User: A tryptophan sits in a loop of tetracenomycin F2 cyclase, at a site that also takes in helices and a strand. I have a nanobody design aimed there.

The target is MAYRALMVLRMDPADAEHVAAAFAEHDTTELPLEIGVRRRVLFRFHDLYMHLIEADDDIMERLYQARSHPLFQEVNERVGQYLTPYAQDWEELKDSKAEVFYSWTAPDS

The starting nanobody is QLQLVESGGGLVQAGGSMRLSCAASRNFRSYLVGWHRQAPGKQRELVAKIIKGIINYADSVKGRFTISRDNTKNTVYLQMNSLKVEDTAVYYCAAGPFLFDFPYWGQGTQVTVSS

Backbone model:
């Protein structure tokens, strides 16, 4: 069963290449695979940053446990300097995660 | 490793003001930073937290306490006004990566409010 998470934050669109470079370097390390990330796609739309993560199962616990890992801290600091939480009432990570409100899967042919 | 050092605590009269400082050993401008306190015989509680200008306060301190950040000094402040005896506690600075909880803690600074 595929797992997807979409994180939404604010970013100056001029900073997108800096963010992409940070993840490109990070994604050559072992950490994304240890967490269970199978695909990462970054989207820019005006001042929005959207980050799609795909995995085989729910990786949120492993992501949480990685918070003290040096490789995670490094990419988090590099990327985080360009990102701002989307909403003023943001309190924690889950407040950046988009809620699924409809889903459809095409039947197998 | 991130190190946090609190300062500014001490004795103050009820109704008075005090400012606490939390200095970091390196740049932490992208970190979530929080002030917590623990009164004698009570559990530690979050008082205020800040991430990139987004600020949350505990109900017990709203309107009296103000958290702020000076990125040029790698320092976060807690301005405490209209202090009450029940604000007496050890105050701790804590910080963590922007997306997560607080793995880094200072040693704490005592604030005592006398009547």
């Amino acid at each position: 069963m595929a797992y997807r998470a979409l994180m939404v934050l604010r970013m100056d669109p001029a900073d997108a290449e800096h963010v992409a470079a940070a993840f490109a370097e990070h994604d050559t390390t072992e950490l994304p695979l240890e967490i269970g990330v199978r695909r990462r796609v970054l989207f820019r739309f005006h001042d929005l940053y959207m980050h799609l993560i795909e995995a085989d199962d729910d990786i949120m616990e492993r992501l949480y446990q990685a918070r003290s890992h040096p490789l995670f801290q490094e990419v988090n600091e590099r990327v985080g300097q360009y990102l701002t939480p989307y909403a003023q009432d943001w309190e924690e990570l889950k407040d950046s995660k988009a809620e699924v409100f409809y889903s459809w899967t095409a039947p197998d042919s | 490793q991130l190190q946090l050092v609190e300062s500014g605590g001490g004795l103050v009269q009820a109704g008075g003001s005090m400012r606490l400082s939390c200095a970091a050993s390196r740049n932490f401008r992208s970190y979530l930073v929080g002030w917590h306190r623990q009164a004698p015989g009570k559990q530690r509680e979050l008082v205020a937290k800040i991430i990139k200008g987004i600020i949350n306060y505990a109900d017990s301190v709203k309107g009296r306490f103000t958290i702020s950040r000076d990125n040029t000094k790698n320092t976060v402040y807690l301005q405490m006004n209209s202090l009450k005896v029940e604000d007496t506690a050890v105050y701790y600075c804590a910080a963590g990566p922007f997306l997560f909880d607080f793995p880094y803690w200072g040693q704490g600074t005592q604030v005592t409010v006398s009547s």

How do they meet?

Advisor: That tryptophan, W90, touches the binder's I51 and F98. In CDR3, F98, L99 and F100 cover target side chains including L9, Y64, F72 and L93. In CDR1, R26 forms a salt bridge with target E77, while K49 and K52 of CDR2 hydrogen-bond to the target's backbone. Numbering is sequential along each chain, with no antibody scheme. All structures and binding effects here are computed rather than measured.

User: What does S30F+Y31W+Y104W do to the nanobody?

Advisor: Predicted affinity increases, and this becomes the baseline, the design that further changes build on. Where S30 only grazes target Q81, F30 lies against G80 and Q81. W31 keeps contact with target E77 but loses the tyrosine's hydrogen bond, and W104 turns a glancing contact with target Q73 into packing against S68 and Q73. Broader coverage probably helps, though no single change can take the credit.

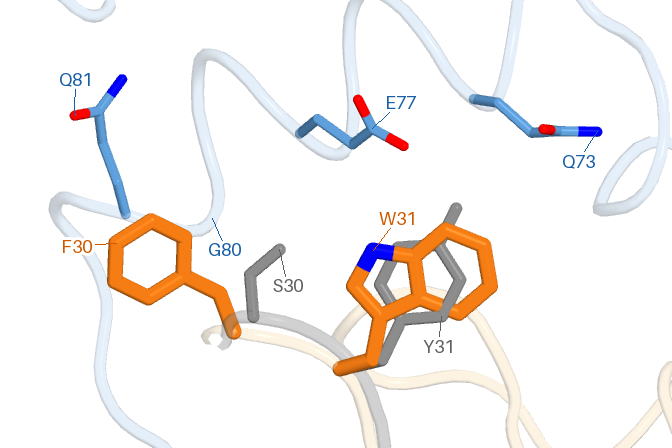
S30F+Y31W near target Q73, E77, G80 and Q81, with old side chains gray, new ones orange and target residues blue. Throughout, dashed lines are the polar contacts of just the one model drawn; the text follows the consensus of the predictions, so the two can differ.

User: What about W31D+F98K?

Advisor: Predicted binding is far weaker, so the baseline stays. In it, W31 rests on target E77, and F98 sits among target L9, G80, L83 and P85. The variant cannot be placed reliably, but an acid beside a glutamate and a charge in a hydrophobic patch are both plausible penalties.

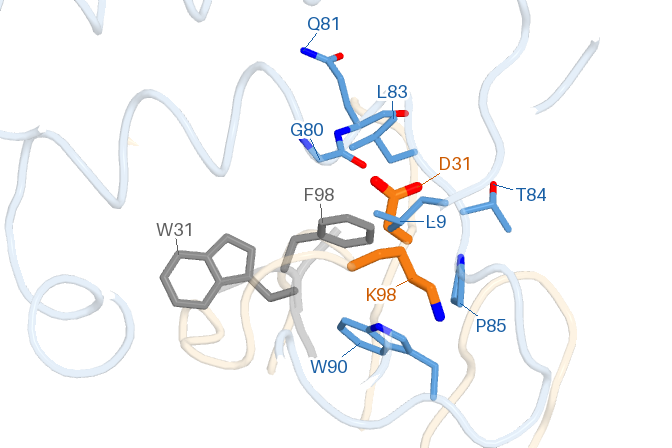
W31D+F98K, with target L9, G80, L83, P85 and W90.

User: And F30G+W104Y?

Advisor: The predicted effect is negative, and neither change is kept. Glycine has no side chain to replace the ring lying on target G80 and Q81. Y104 hydrogen-bonds to target Q73 but gives up the tryptophan's packing there and on S68. The new bond apparently does not repay the lost surface.

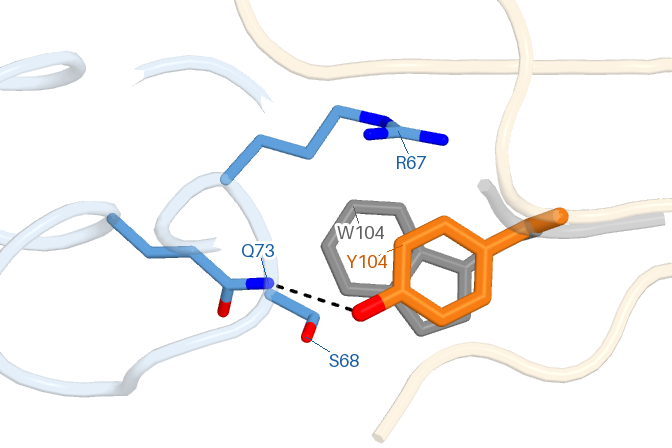
W104Y beside target R67, S68 and Q73.

User: How does D101E fare?

Advisor: It is predicted to destabilize the complex greatly, so the baseline stands. Binder D101 leans on target Y64 and forms a salt bridge with R67. Glutamate keeps the charge and adds a methylene, which might upset that geometry, but there is no dependable model of the variant to show it.

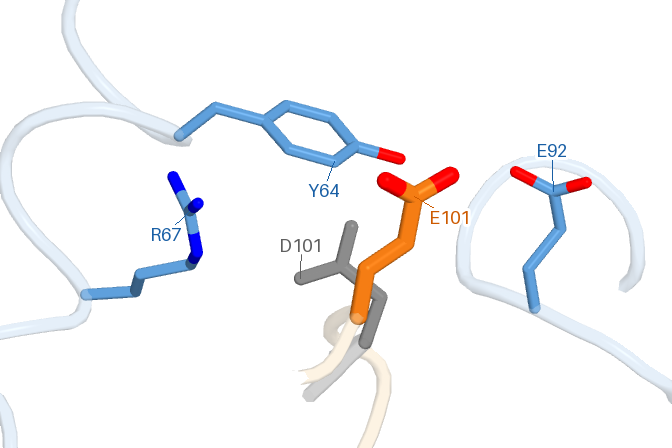
D101E near target Y64, R67 and E92.

User: What happens with N56R+F100L+W104E?

Advisor: Predicted affinity decreases, and the design is set aside. Binder position 56 trades a hydrogen bond to the backbone of target W90 for a salt bridge with E91. L100 still touches target R67, F72 and L93, but no longer reaches L63 and Y64, and E104 only brushes Q73. The backbone bond from binder F98 to target N76 also disappears. Together, these losses seem to outweigh the new charge pair.

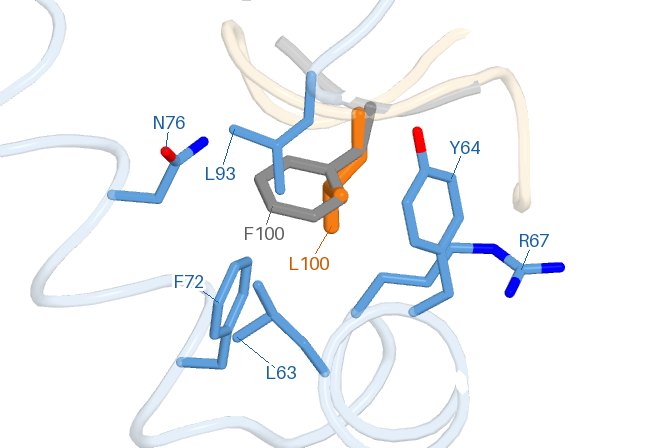
F100L among target L63, Y64, R67, F72 and L93.

User: What about P97I?

Advisor: This design is predicted to bind worse, so proline stays. P97 nestles against target R67 and F72, whereas isoleucine meets the polar Q73 and N76. Losing the aromatic partner may matter, as may losing proline's restraint on the shape of CDR3.

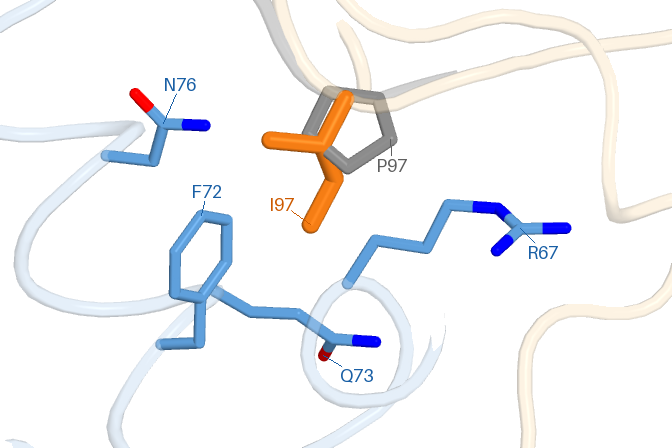
P97I with target R67, F72, Q73 and N76.

User: And D101E+W104F?

Advisor: Predicted binding is stronger, and both changes enter the baseline. E101 makes a backbone hydrogen bond with target R67 in place of the aspartate's salt bridge, and F104 covers target S68 and Q73 as tryptophan does. Since D101E alone has a strongly negative predicted effect, its value depends on position 104. Perhaps the smaller ring lets the loop settle differently, but the contacts do not explain the reversal.

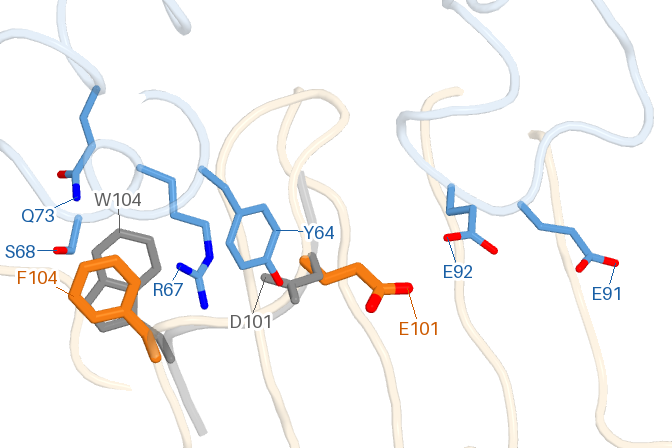
D101E+W104F alongside target Y64, R67, S68 and Q73.

User: What does E101R do?

Advisor: Predicted affinity decreases sharply, and E101 is retained. No trustworthy placement emerges for the variant. The bond from E101 to target R67 involves backbone, yet the side chain evidently matters: a positive charge near that arginine could be repelled.

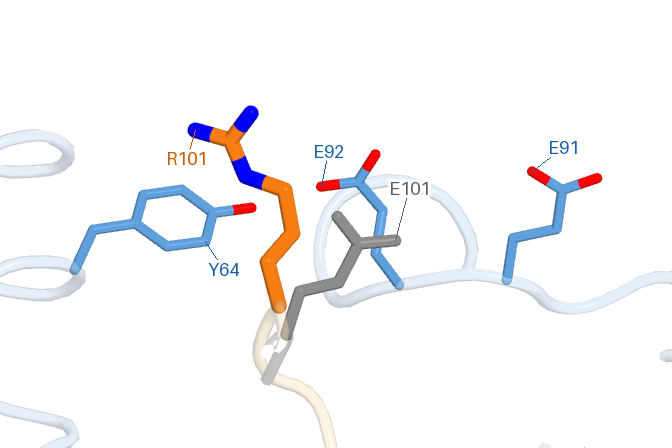
E101R near target Y64, E91 and E92.

User: How about K52Y?

Advisor: The predicted effect is strongly negative, so lysine stays. K52 hydrogen-bonds to the backbone of target G80, Q81 and L83, where a helix gives way to a loop. An ammonium group suits the exposed carbonyls typical of such a spot. Tyrosine probably cannot reproduce that arrangement, although its own position is unresolved.

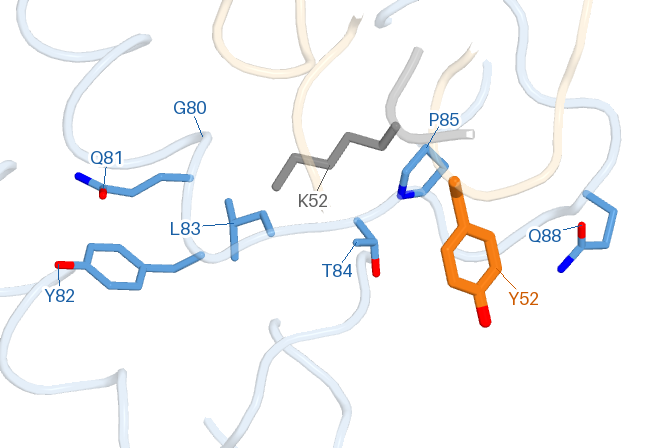
K52Y beside target G80, Q81, L83 and T84.

User: What comes of E101Y+P103E+F104Y?

Advisor: It is predicted to bind far worse, leaving the baseline intact. Y101 abandons target R67 for E91 and E92. E103 keeps the proline's contact with R67 and adds a salt bridge, but Y104 has no lasting contact where F104 covers S68 and Q73. Elsewhere, binder K49 gains a salt bridge with target E91, while W31 loses its contact with target Q73 and its hydrogen bond to E77, and L32 leaves target W90. This suggests a shifted interface that the new charge pairs cannot rescue.

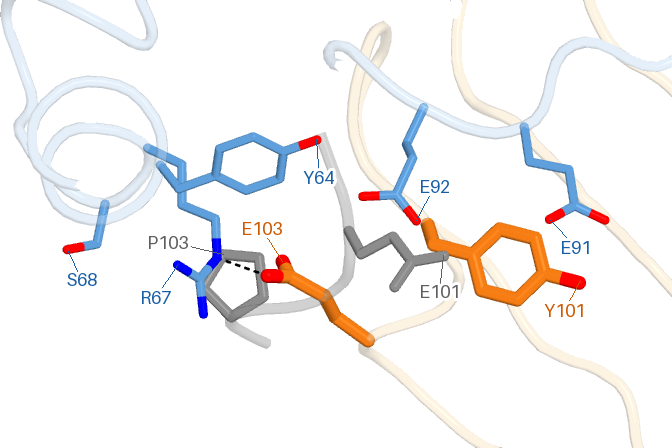
E101Y+P103E with target R67, S68, E91 and E92.

User: And P103E+F104S?

Advisor: Predicted binding is much weaker, and the pair is dropped. In the baseline, P103 rests on target R67 and F104 on S68 and Q73. The variant's contacts are uncertain, but removing both a rigid proline and a broad ring could loosen this end of CDR3.

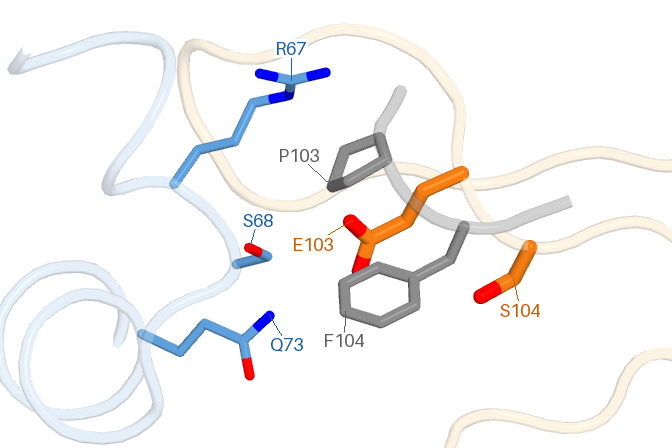
P103E+F104S near target R67, S68 and Q73.

User: What about F30L+I51W+I54S?

Advisor: These changes are predicted to destabilize the complex severely, and none is kept. Beforehand, F30 touches target G80 and Q81, I51 touches W90, and I54 touches P85 and Q88. Afterwards there is no reliable arrangement to inspect. Tryptophan might crowd target W90, and serine offers little nonpolar surface, but their effects cannot be separated from that of F30L.

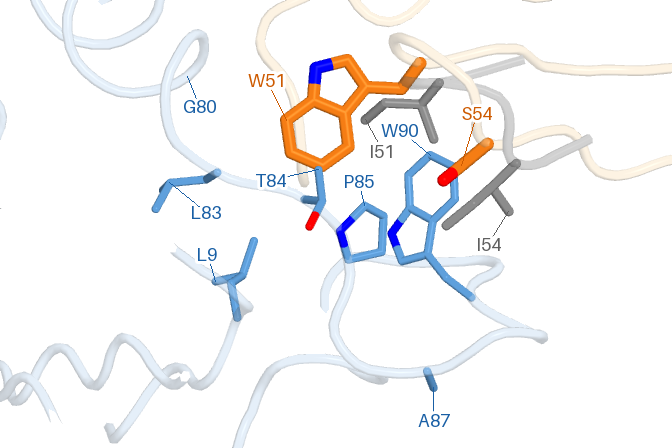
I51W+I54S by target T84, P85, A87 and W90.

User: How does K49R+I54Y do?

Advisor: Predicted affinity decreases steeply, so the baseline holds. K49 lies along target E91 and bonds to its backbone, while I54 fits against P85 and Q88 in the same loop. Both replacements are bulkier and may not fit, though the modelled complex is too uncertain to confirm that.

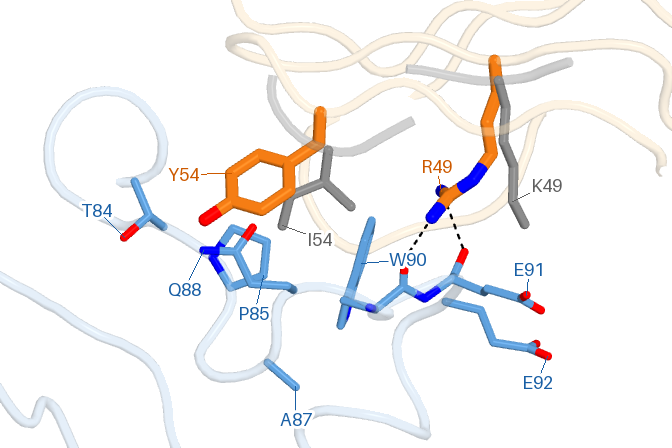
K49R+I54Y with target P85, Q88, W90 and E91.

User: And W31Y+E101S?

Advisor: The predicted effect is large and negative, and neither change carries forward. In the current baseline, W31 touches target Q73 and hydrogen-bonds to E77, and E101 has its backbone bond with R67. The smaller replacements yield no convincing bound structure. Tyrosine does bond to E77 in the starting design, so the cause is unclear.

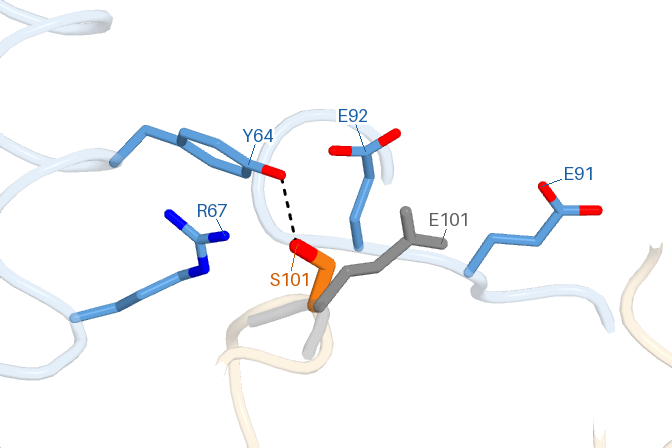
E101S near target Y64, R67, E91 and E92.

User: What does N27F+I54V+F98Y give?

Advisor: The design is predicted to bind much worse and is discarded. In the baseline, N27 hardly reaches target E77, I54 meets P85 and Q88, and F98 occupies the patch around L9, L83 and P85. The new contacts cannot be assigned. Burying a hydroxyl in that patch could be costly, but the added ring at 27 or the shorter side chain at 54 may also contribute.

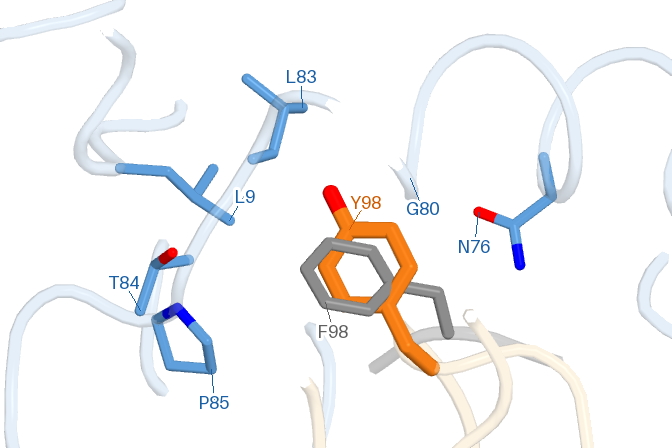
F98Y among target L9, N76, G80, L83 and P85.

User: How about F30I?

Advisor: It is predicted to stabilize the complex, and it joins the baseline. I30 keeps the phenylalanine's contacts with target G80 and Q81 and adds E77. A compact, branched side chain probably fits this helix face more closely than a flat ring.

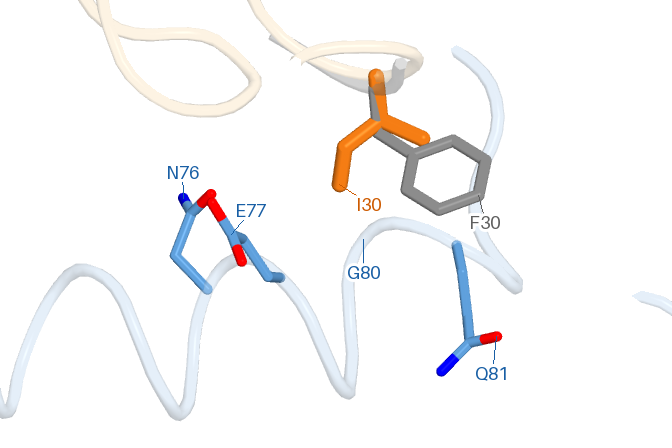
F30I beside target N76, E77, G80 and Q81.

User: Which design is best overall?

Advisor: The one carrying S30I+Y31W+D101E+Y104F relative to the start. Its predicted binding is far stronger than the starting nanobody's, and its interface is modelled with confidence.

Its sequence is QLQLVESGGGLVQAGGSMRLSCAASRNFRIWLVGWHRQAPGKQRELVAKIIKGIINYADSVKGRFTISRDNTKNTVYLQMNSLKVEDTAVYYCAAGPFLFEFPFWGQGTQVTVSS

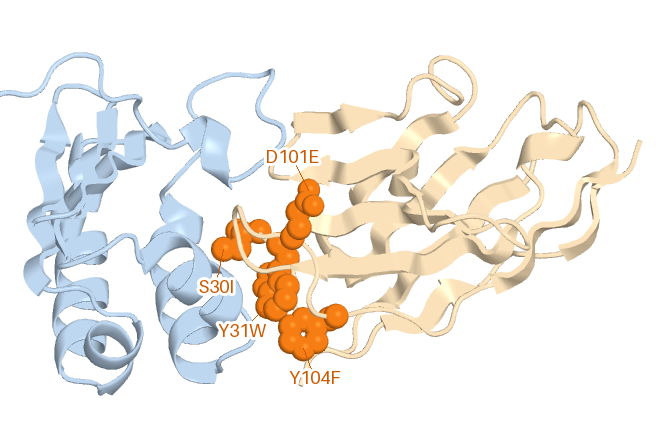
The whole final complex, with the target pale blue, the binder pale orange and the side chains of S30I+Y31W+D101E+Y104F as orange spheres.

User: So what does this target want from a binder?

Advisor: The predictions favor a hydrophobic CDR3 core: P97 against target R67 and F72, F98 against L9, L83 and P85, L99 against L9, W90 and L93, and F100 reaching L63 and Y64. Beside it, they favor E101 in combination with F104, whose ring lies on target Q73, with P103 retained between them.

Around target E77, they favor a branched aliphatic residue at binder position 30, alongside W31 and the salt-bridging R26. In CDR2, the favored design keeps lysines at 49 and 52 for bonds to the target's backbone, and isoleucines at 51 and 54 against target W90 and P85.

They disfavor tyrosine at 52, isoleucine at 97 and arginine at 101. With less certainty, because the changes come in groups, they also argue against polar groups at 98, extra bulk at 49, 51 and 54, and giving up aromatic packing at 100 or 104, even when a new salt bridge comes with it.